The target is CheD, a chemotactic sensory transduction protein from Jannaschia pohangensis.

Target sequence: MPVDFAQTSENAALHAMRNLGLCRGRQSEIGQGMRAVSADPDLTLVATLGSCVAIFLHDPQLNCGGMNHIFQCVDPGPLGGASVVAEVEALVNEMVHLGSSRRNMQCRIAGGARTLGRGRDHGGDIARVCLEYLAAEGLTLLEQDLGGTRPRRIAFKPVQGLLTISYPGSSLVVEEAPAAAQTNGAELF

Starting minibinder sequence: MSIQYRFIYELVRAGKRHGFTRAERISFYHQLEAAYLTYDDKLSKTDDNEETDRLDMEYVRALFRIAYQFTDKGAAVIAQALEAMKQ

This is the structural model for those sequences.
Amino acid sequence: MPVDFAQTSENAALHAMRNLGLCRGRQSEIGQGMRAVSADPDLTLVATLGSCVAIFLHDPQLNCGGMNHIFQCVDPGPLGGASVVAEVEALVNEMVHLGSSRRNMQCRIAGGARTLGRGRDHGGDIARVCLEYLAAEGLTLLEQDLGGTRPRRIAFKPVQGLLTISYPGSSLVVEEAPAAAQTNGAELF
Amino acid sequence: MSIQYRFIYELVRAGKRHGFTRAERISFYHQLEAAYLTYDDKLSKTDDNEETDRLDMEYVRALFRIAYQFTDKGAAVIAQALEAMKQ
């Protein structure tokens, strides 16, 4: 039986829409202390970040990426961030194993909220160690969304390098403000 | 403008290039928006991958069904809008 032309066009559109972020696709939850890298274009990595910090890596030449979910405490003293550094290094090393290099990686960072509003700012400490490591290693940081008091829900498409951040009570897809008046949208109707 | 409303804009623009009248473009826009809002609402209520996969295809099929109400070239309208989104 020949393939239905409408079905073939629908499948092509589904694939394109997932790649463009118009459809969600498959999700994989990245729990505290976990990480993943992937070259699967239909995958979205997701997490909820309170005081934890996530690093997002993307290599636009290899079309791959990954994320982690760092919860380790920063101990007092000059080496107190070693466990946090180890988590960032592990993610970078997994990207390198896929064939990426540090100079080709694009990095984003999110999380580190002070959700209780009192006591030690563990999220801030984790974020500080992460930022120091990224700078020392020369990784290109494209986006940072750190601190505050509200938890974050994140969705990251590793192949496309797309990061969406929402706050509790928001939908997974957040409607943006209308594009600037430079569109030809005034003639739409 | 959100990525979804950019897509709806490009769909209506592609419809205009395919000869949709002003009344047809208004109807097209409203049906496209309703399809998106239905998809978004259902998606917000699930984390299941099998259900997400079904909802993604349901949304795609709704877009095709809506476009074909106005033209026998509905697939071309959708393809043109998707191509425009790559910019």
């Amino acid at each position: 039986m020949p393939v239905d032309f409408a079905q073939t066009s629908e499948n092509a559109a589904l694939h394109a829409m997932r790649n463009l972020g118009l459809c969600r696709g498959r999700q994989s939850e990245i729990g505290q202390g976990m990480r993943a890298v992937s070259a699967d274009p239909d995958l979205t990595l997701v997490a909820t970040l309170g005081s934890c910090v996530a690093i997002f890596l993307h290599d636009p030449q290899l079309n791959c990426g990954g994320m982690n979910h760092i919860f380790q405490c920063v101990d007092p003293g000059p080496l107190g961030g070693a466990s946090v550094v180890a988590e960032v290094e592990a993610l970078v090393n997994e990207m390198v194993h896929l064939g990426s290099s540090r100079r080709n990686m694009q990095c984003r960072i999110a999380g580190g909220a002070r959700t209780l509003g009192r006591g030690r700012d563990h999220g801030g400490d984790i974020a500080r160690v992460c930022l120091e490591y990224l700078a020392a290693e020369g990784l290109t940081l494209l986006e940072q969304d750190l601190g505050g008091t509200r938890p974050r829900r994140i969705a990251f498409k590793p192949v496309q390098g797309l990061l969406t951040i929402s706050y509790p009570g928001s939908s997974l897809v957040v409607e943006e403000a209308p594009a600037a008046a430079q569109t030809n949208g005034a003639e739409l109707f | 403008m959100s990525i979804q409303y950019r897509f709806i804009y490009e769909l209506v623009r592609a419809g205009k290039r395919h000869g949709f009248t002003r009344a047809e473009r208004i109807s097209f826009y409203h049906q496209l928006e309703a399809a998106y809002l239905t998809y978004d609402d259902k998606l917000s209520k699930t984390d299941d991958n099998e259900e997400t996969d079904r909802l993604d295809m349901e949304y795609v099929r709704a877009l095709f069904r809506i476009a074909y109400q106005f033209t026998d070239k509905g697939a071309a309208v959708i393809a043109q809008a998707l191509e425009a989104m790559k910019q």

All structures and binding effects here are model predictions, and experiments might show something different.

Q: In the binder, I3 of helix 1 rests against the target's L22. In helix 2, Y39 touches target C23 and hydrogen-bonds to the backbone of target R24, which L43 also contacts. How does the mutant I3L, Y39F, L43A compare?

A: The calculation rates it about level, so the starting design remains the baseline. L3 touches target G21 and L22, and A43 still reaches R24. F39 has no hydroxyl and loses its hydrogen bond, but binder D56 gains one to the R24 backbone, which may compensate.

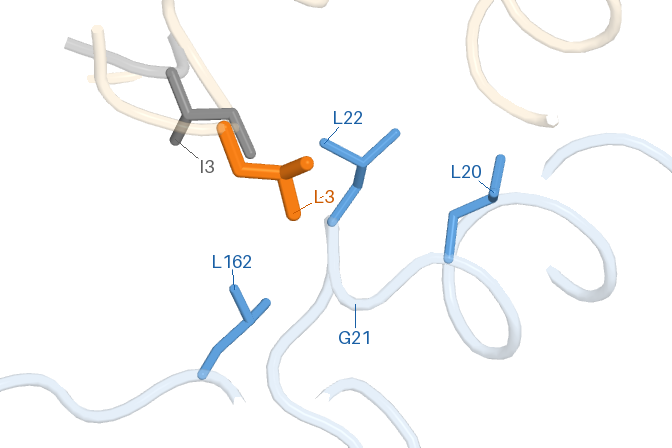
I3L beside target L20, G21, L22 and L162, with the old side chain gray, the new one orange and target residues blue. In every panel, a dashed line is a polar contact in that particular model; the discussion ignores those that don't recur across predictions.

Q: The binder's first residue, M1, touches target P178, Y5 in helix 1 touches target E175, and Y29 in helix 2 meets target F189. What follows from M1Q, Y5F and Y29L?

A: Predicted binding hardly moves, and the baseline stays. Q1 makes no lasting contact and F5 only grazes target A181, suggesting that the old contacts contribute little. L29 preserves the hydrophobic contact with F189.

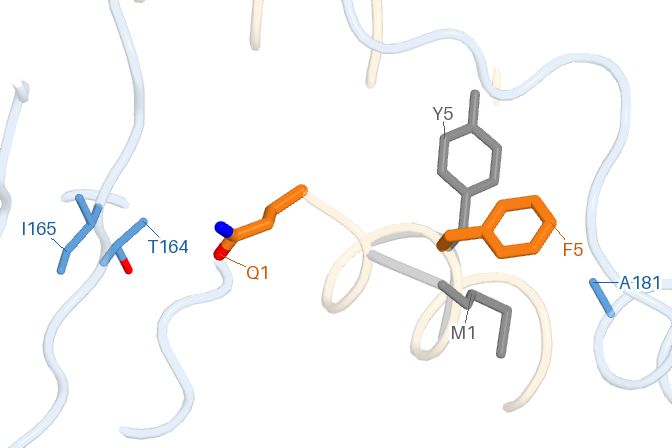
M1Q and Y5F near target T164, I165 and A181, with the old binder laid onto the new pose.

Q: Binder T52 in helix 3 hydrogen-bonds to target R24 and touches G25, while L43 also lies against R24. What do L43I and T52I do?

A: They are neither favored nor disfavored by the calculation, and are not kept. Both isoleucines contact R24, and I52 also reaches target Q27. The threonine's hydrogen bond is gone, perhaps offset by new ones from binder D47 to Q27 and binder D56 to the R24 backbone.

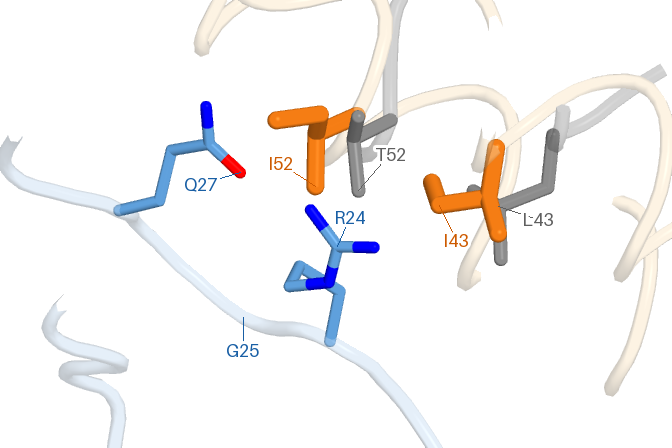
T52I and L43I with target R24, G25 and Q27.

Q: Binder V12 in helix 1 touches target L188, and the backbone of T46, in a binder loop, hydrogen-bonds to target R24. How do V12L and T46Q fare?

A: The mutant ties with the baseline and is set aside. The longer L12 meets target F189 instead, trading one hydrophobic partner for another. Q46 only brushes R24, so that hydrogen bond appears dispensable.

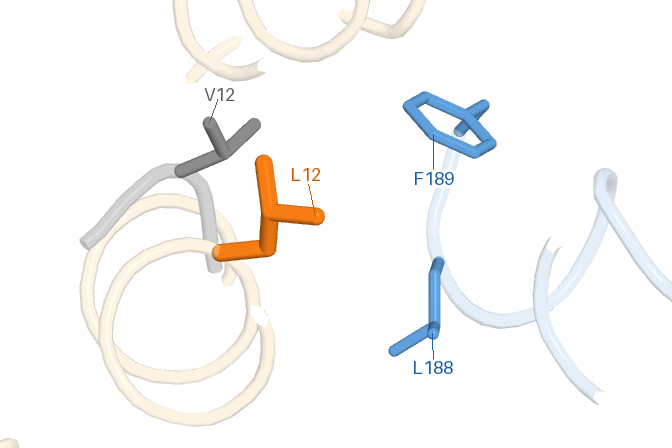
V12L with target L188 and F189.

Q: Binder I3 and Q4 both lean on target L22, and Q4 hydrogen-bonds to its backbone. What happens with I3T and Q4M?

A: Predicted binding is much the same, leaving the baseline in place. The smaller T3 just skims target L20 and L22, while M4 keeps the L22 contact without the hydrogen bond. Methionine's nonpolar surface may make up for the losses.

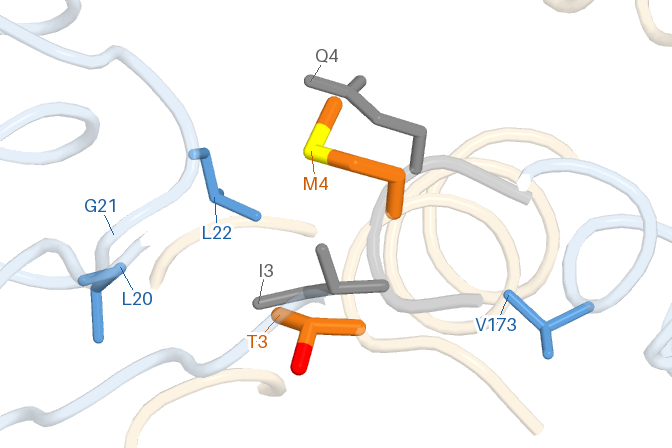
I3T and Q4M near target L20, G21, L22 and V173.

Q: In binder helix 3, D53 forms a salt bridge with target R18, and F64 covers target S9, E10 and A13. What is the effect of D53Y and F64H?

A: The calculation has no real preference, and neither change is kept. Y53 lies against target L14 and R18, while H64 hydrogen-bonds to S9 and touches E10. These contacts plausibly stand in for the old ones.

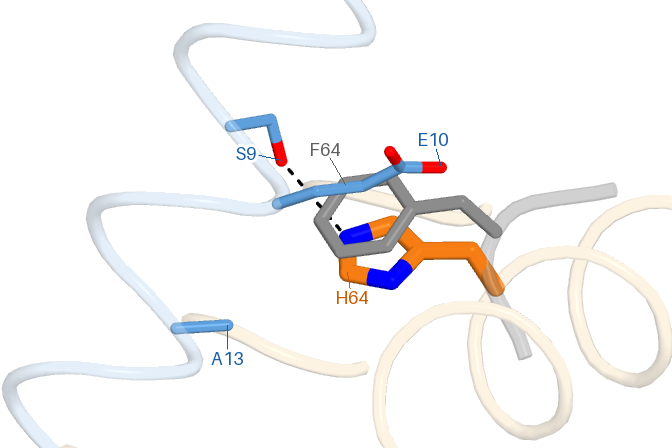
F64H with target S9, E10 and A13.

Q: Binder S2, just before helix 1, touches target E175, and Y59 in helix 3 rests on target M17. How does S2N with Y59L turn out?

A: It is a far poorer predicted binder and is dropped. The model cannot place it reliably, so its contacts are unknown. Losing an aromatic ring against the methionine sulfur is a plausible cause, though the two changes cannot be separated.

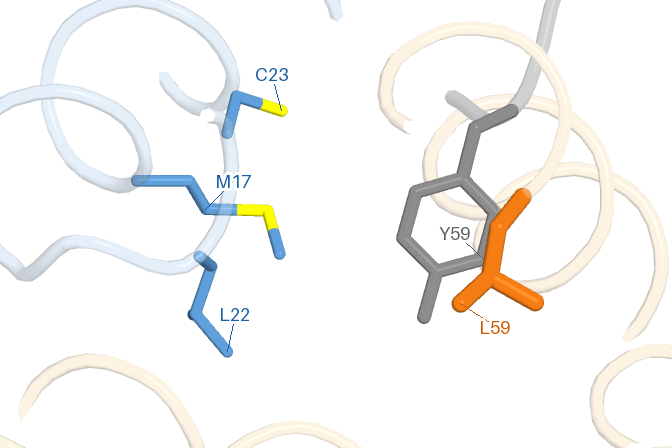
Y59L with target M17, L22 and C23.

Q: Binder S2 touches target E175, Q4 hydrogen-bonds to the target's L22 backbone, and L43 contacts target R24. What comes of S2E, Q4R and L43Y?

A: Predicted binding is about unchanged, and the baseline holds. E2 grazes target T164. R4 hydrogen-bonds to the target's G21 backbone but brings a positive charge close to R24. Y43 touches R24 and Q27 and hydrogen-bonds to the G25 backbone, and binder D40 gains a salt bridge with R24. Gains and repulsion may cancel.

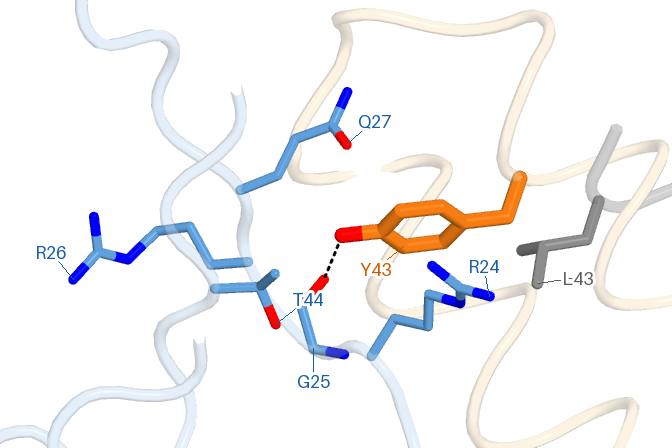
L43Y with target R24, G25, R26, Q27 and T44.

Q: Binder F7 in helix 1 sits against target M17 and L22. The binder's loop residue D47 lightly brushes target R24 and Q27, and its A75 in helix 4 skims target S9. What about F7L, D47N and A75R?

A: The calculation strongly disfavors this mutant, which is discarded. No trustworthy complex emerges. F7 had the most substantial contacts of the three, so shrinking it may leave a gap, but the bulky R75 or the lost charge at position 47 could also be responsible.

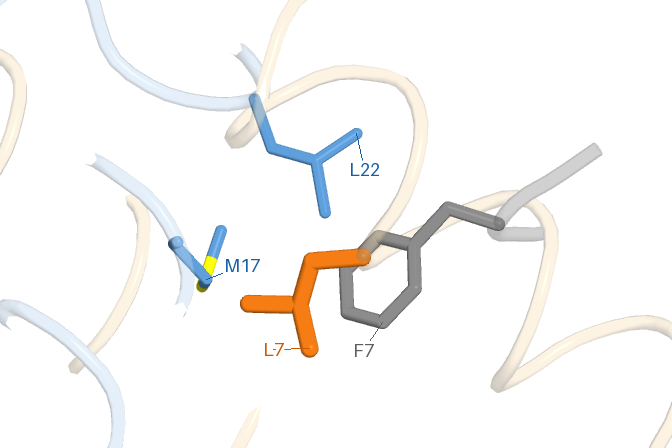
F7L with target M17 and L22, the mutant laid onto the earlier design's pose.

Q: Binder Y5 touches target E175, and L43 touches target R24. Where do Y5L and L43F leave the design?

A: It stands about where it did in the calculation, with the same baseline. L5 meets target L172, and F43 spans R24 and Q27. Binder D40 again pairs with R24, while binder T46 and T52 lose their hydrogen bonds to it, which looks like an even exchange.

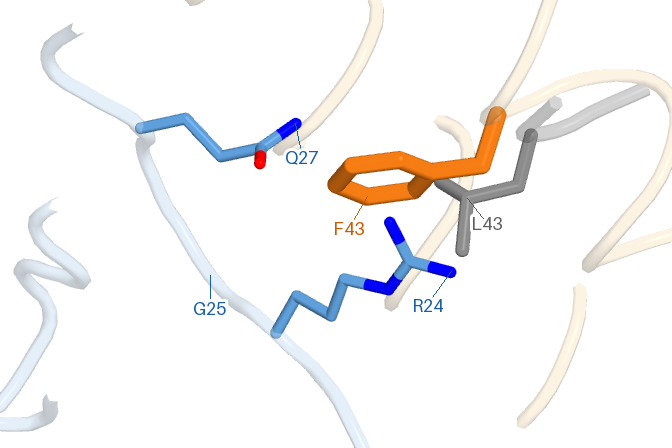
L43F with target R24, G25 and Q27.

Q: Binder I3 contacts target L22, and R22 in binder helix 2 lies against target F189. How are I3K and R22S received?

A: The calculation is indifferent, so they are not carried forward. K3 still touches L22, as lysine's hydrocarbon stem allows, and hydrogen-bonds to the target's L20 backbone. S22 hardly reaches F189, but binder I26 and Y29 still do, probably cushioning the loss.

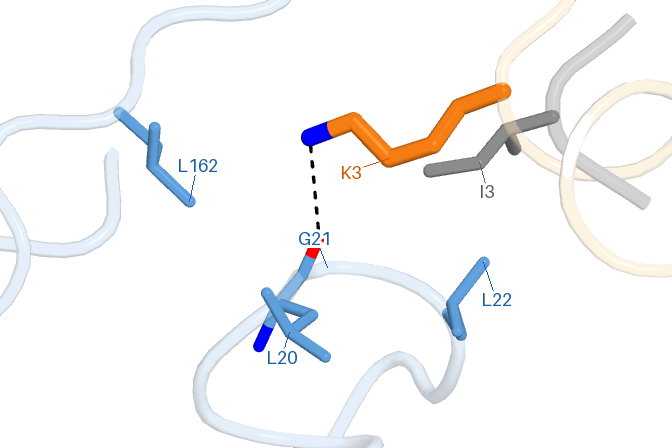
I3K with target L20, G21, L22 and L162.

Q: Binder D40 in helix 2 has no lasting target contact, whereas R61 in helix 3 forms a salt bridge with target E10. What do D40E and R61L bring?

A: They make little difference to predicted binding and are left behind. E40 also stays clear of the target. L61 touches E10 but cannot pair with its charge, suggesting that this salt bridge is not essential.

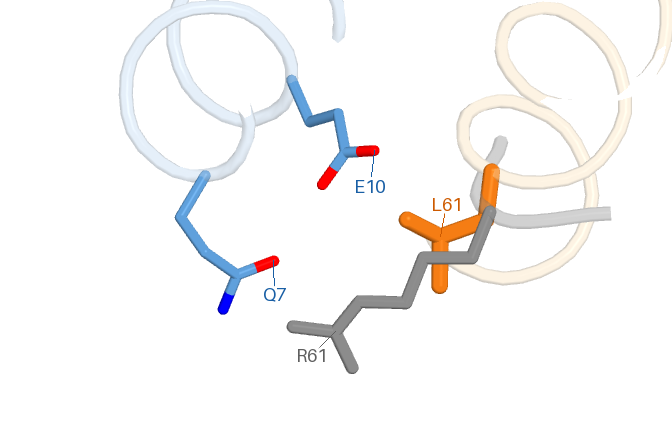
R61L with target Q7 and E10.

Q: Binder V12 touches target L188, D47 brushes target R24 and Q27, and F64 covers target S9, E10 and A13. How does the mutant V12A, D47S, F64M do?

A: It is a comparable predicted binder, and the baseline stands. A12 touches target L188 and F189, S47 grazes R24, and M64 keeps S9 and E10. Position 64 apparently needs no ring, and position 47 no negative charge.

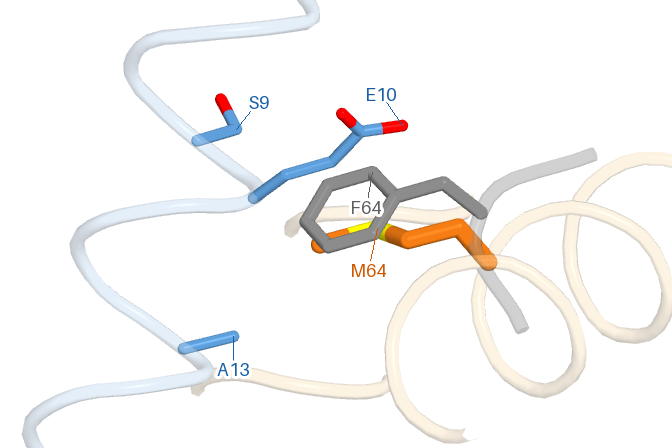
F64M with target S9, E10 and A13.

Q: In binder helix 1, Y9 touches target L188 and H18 has no regular partner on the target. Binder T52 hydrogen-bonds to target R24. What results from Y9N, H18Y and T52I?

A: This is a better predicted binder, and it becomes the baseline with all three changes. N9 keeps the L188 contact, Y18 stays off the target, I52 lies against R24 and Q27, and binder D56 gains a hydrogen bond to the R24 backbone. The contacts do not explain the gain, since the last two features also appeared in the neutral L43I, T52I mutant.

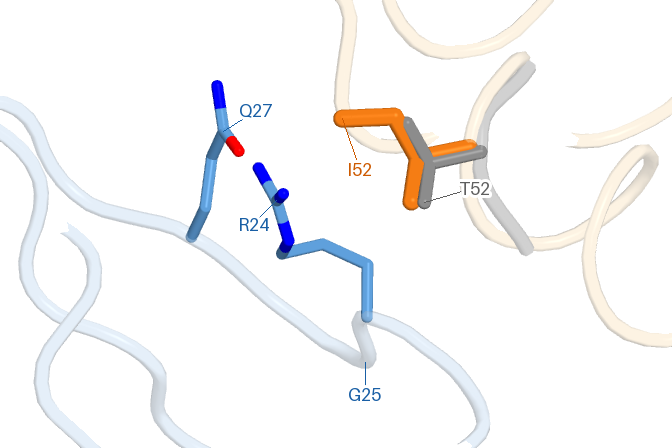
T52I with target R24, G25 and Q27.

Q: Binder R22 touches target F189, and E33 in helix 2 makes no lasting contact. D56 in binder helix 3 touches target L14 and C23, forms a salt bridge with R18 and hydrogen-bonds to the R24 and G25 backbones. How do R22F, E33D and D56K compare with the new baseline?

A: They are heavily disfavored by the calculation and are rejected. The mutant has no dependable binding geometry. D56K is the likeliest cause, as lysine cannot accept hydrogen bonds with its side chain and should repel R18, but it was not tested alone.

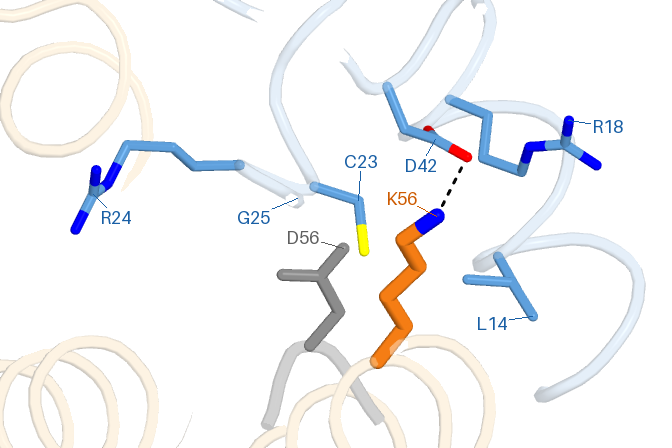
D56K with target L14, R18, C23, R24, G25 and D42.

Q: Binder L43 touches target R24, and I52 touches both R24 and Q27. What is the verdict on L43I with I52F?

A: The calculation favors it, and both changes enter the baseline. I43 and F52 keep the same partners, while binder I3 gains contact with target L162 and binder M57 with target L14. A flat ring may fit the arginine and glutamine better, possibly through a cation–π interaction with R24, but I43 may share the credit.

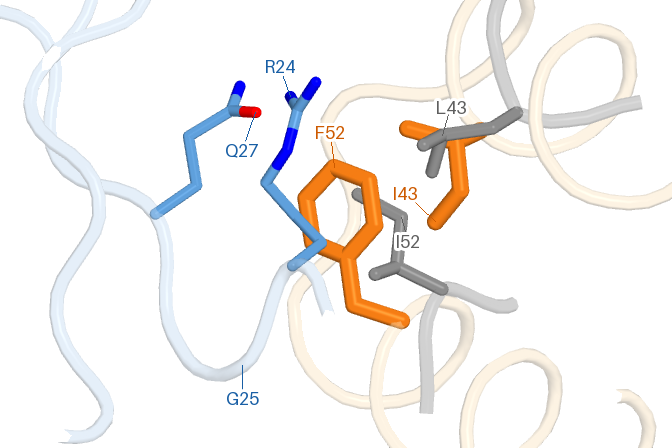
I52F and L43I with target R24, G25 and Q27.

This last mutant is the best design overall. It carries Y9N, H18Y, L43I and T52F, and is a far better predicted binder than the start, with a confidently modelled interface.

Final sequence: MSIQYRFINELVRAGKRYGFTRAERISFYHQLEAAYLTYDDKISKTDDNEEFDRLDMEYVRALFRIAYQFTDKGAAVIAQALEAMKQ

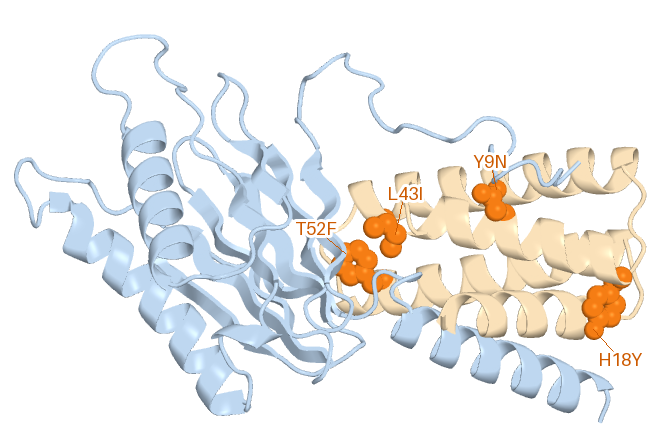
The final complex, with the target pale blue, the binder pale orange and side chains that differ from the start as orange spheres.

For this target, the predictions favor an acidic residue at binder position 56, pairing with target R18 and accepting backbone hydrogen bonds from R24 and G25. They favor a hydrophobic cover for target M17 and L22, including binder F7 and Y59, with V60, L63 and L82 also against M17. Beside target R24 and Q27, the preferred combination is binder F52 with I43.

Binder positions 3, 4, 5, 12, 43 and 64 accept varied side chains, and the salt bridges from D53 and R61 each appear replaceable. The changes to avoid are a positive charge at 56 and leucine in place of the rings at 7 or 59, though each of these warnings comes from a mutant that carried other changes too.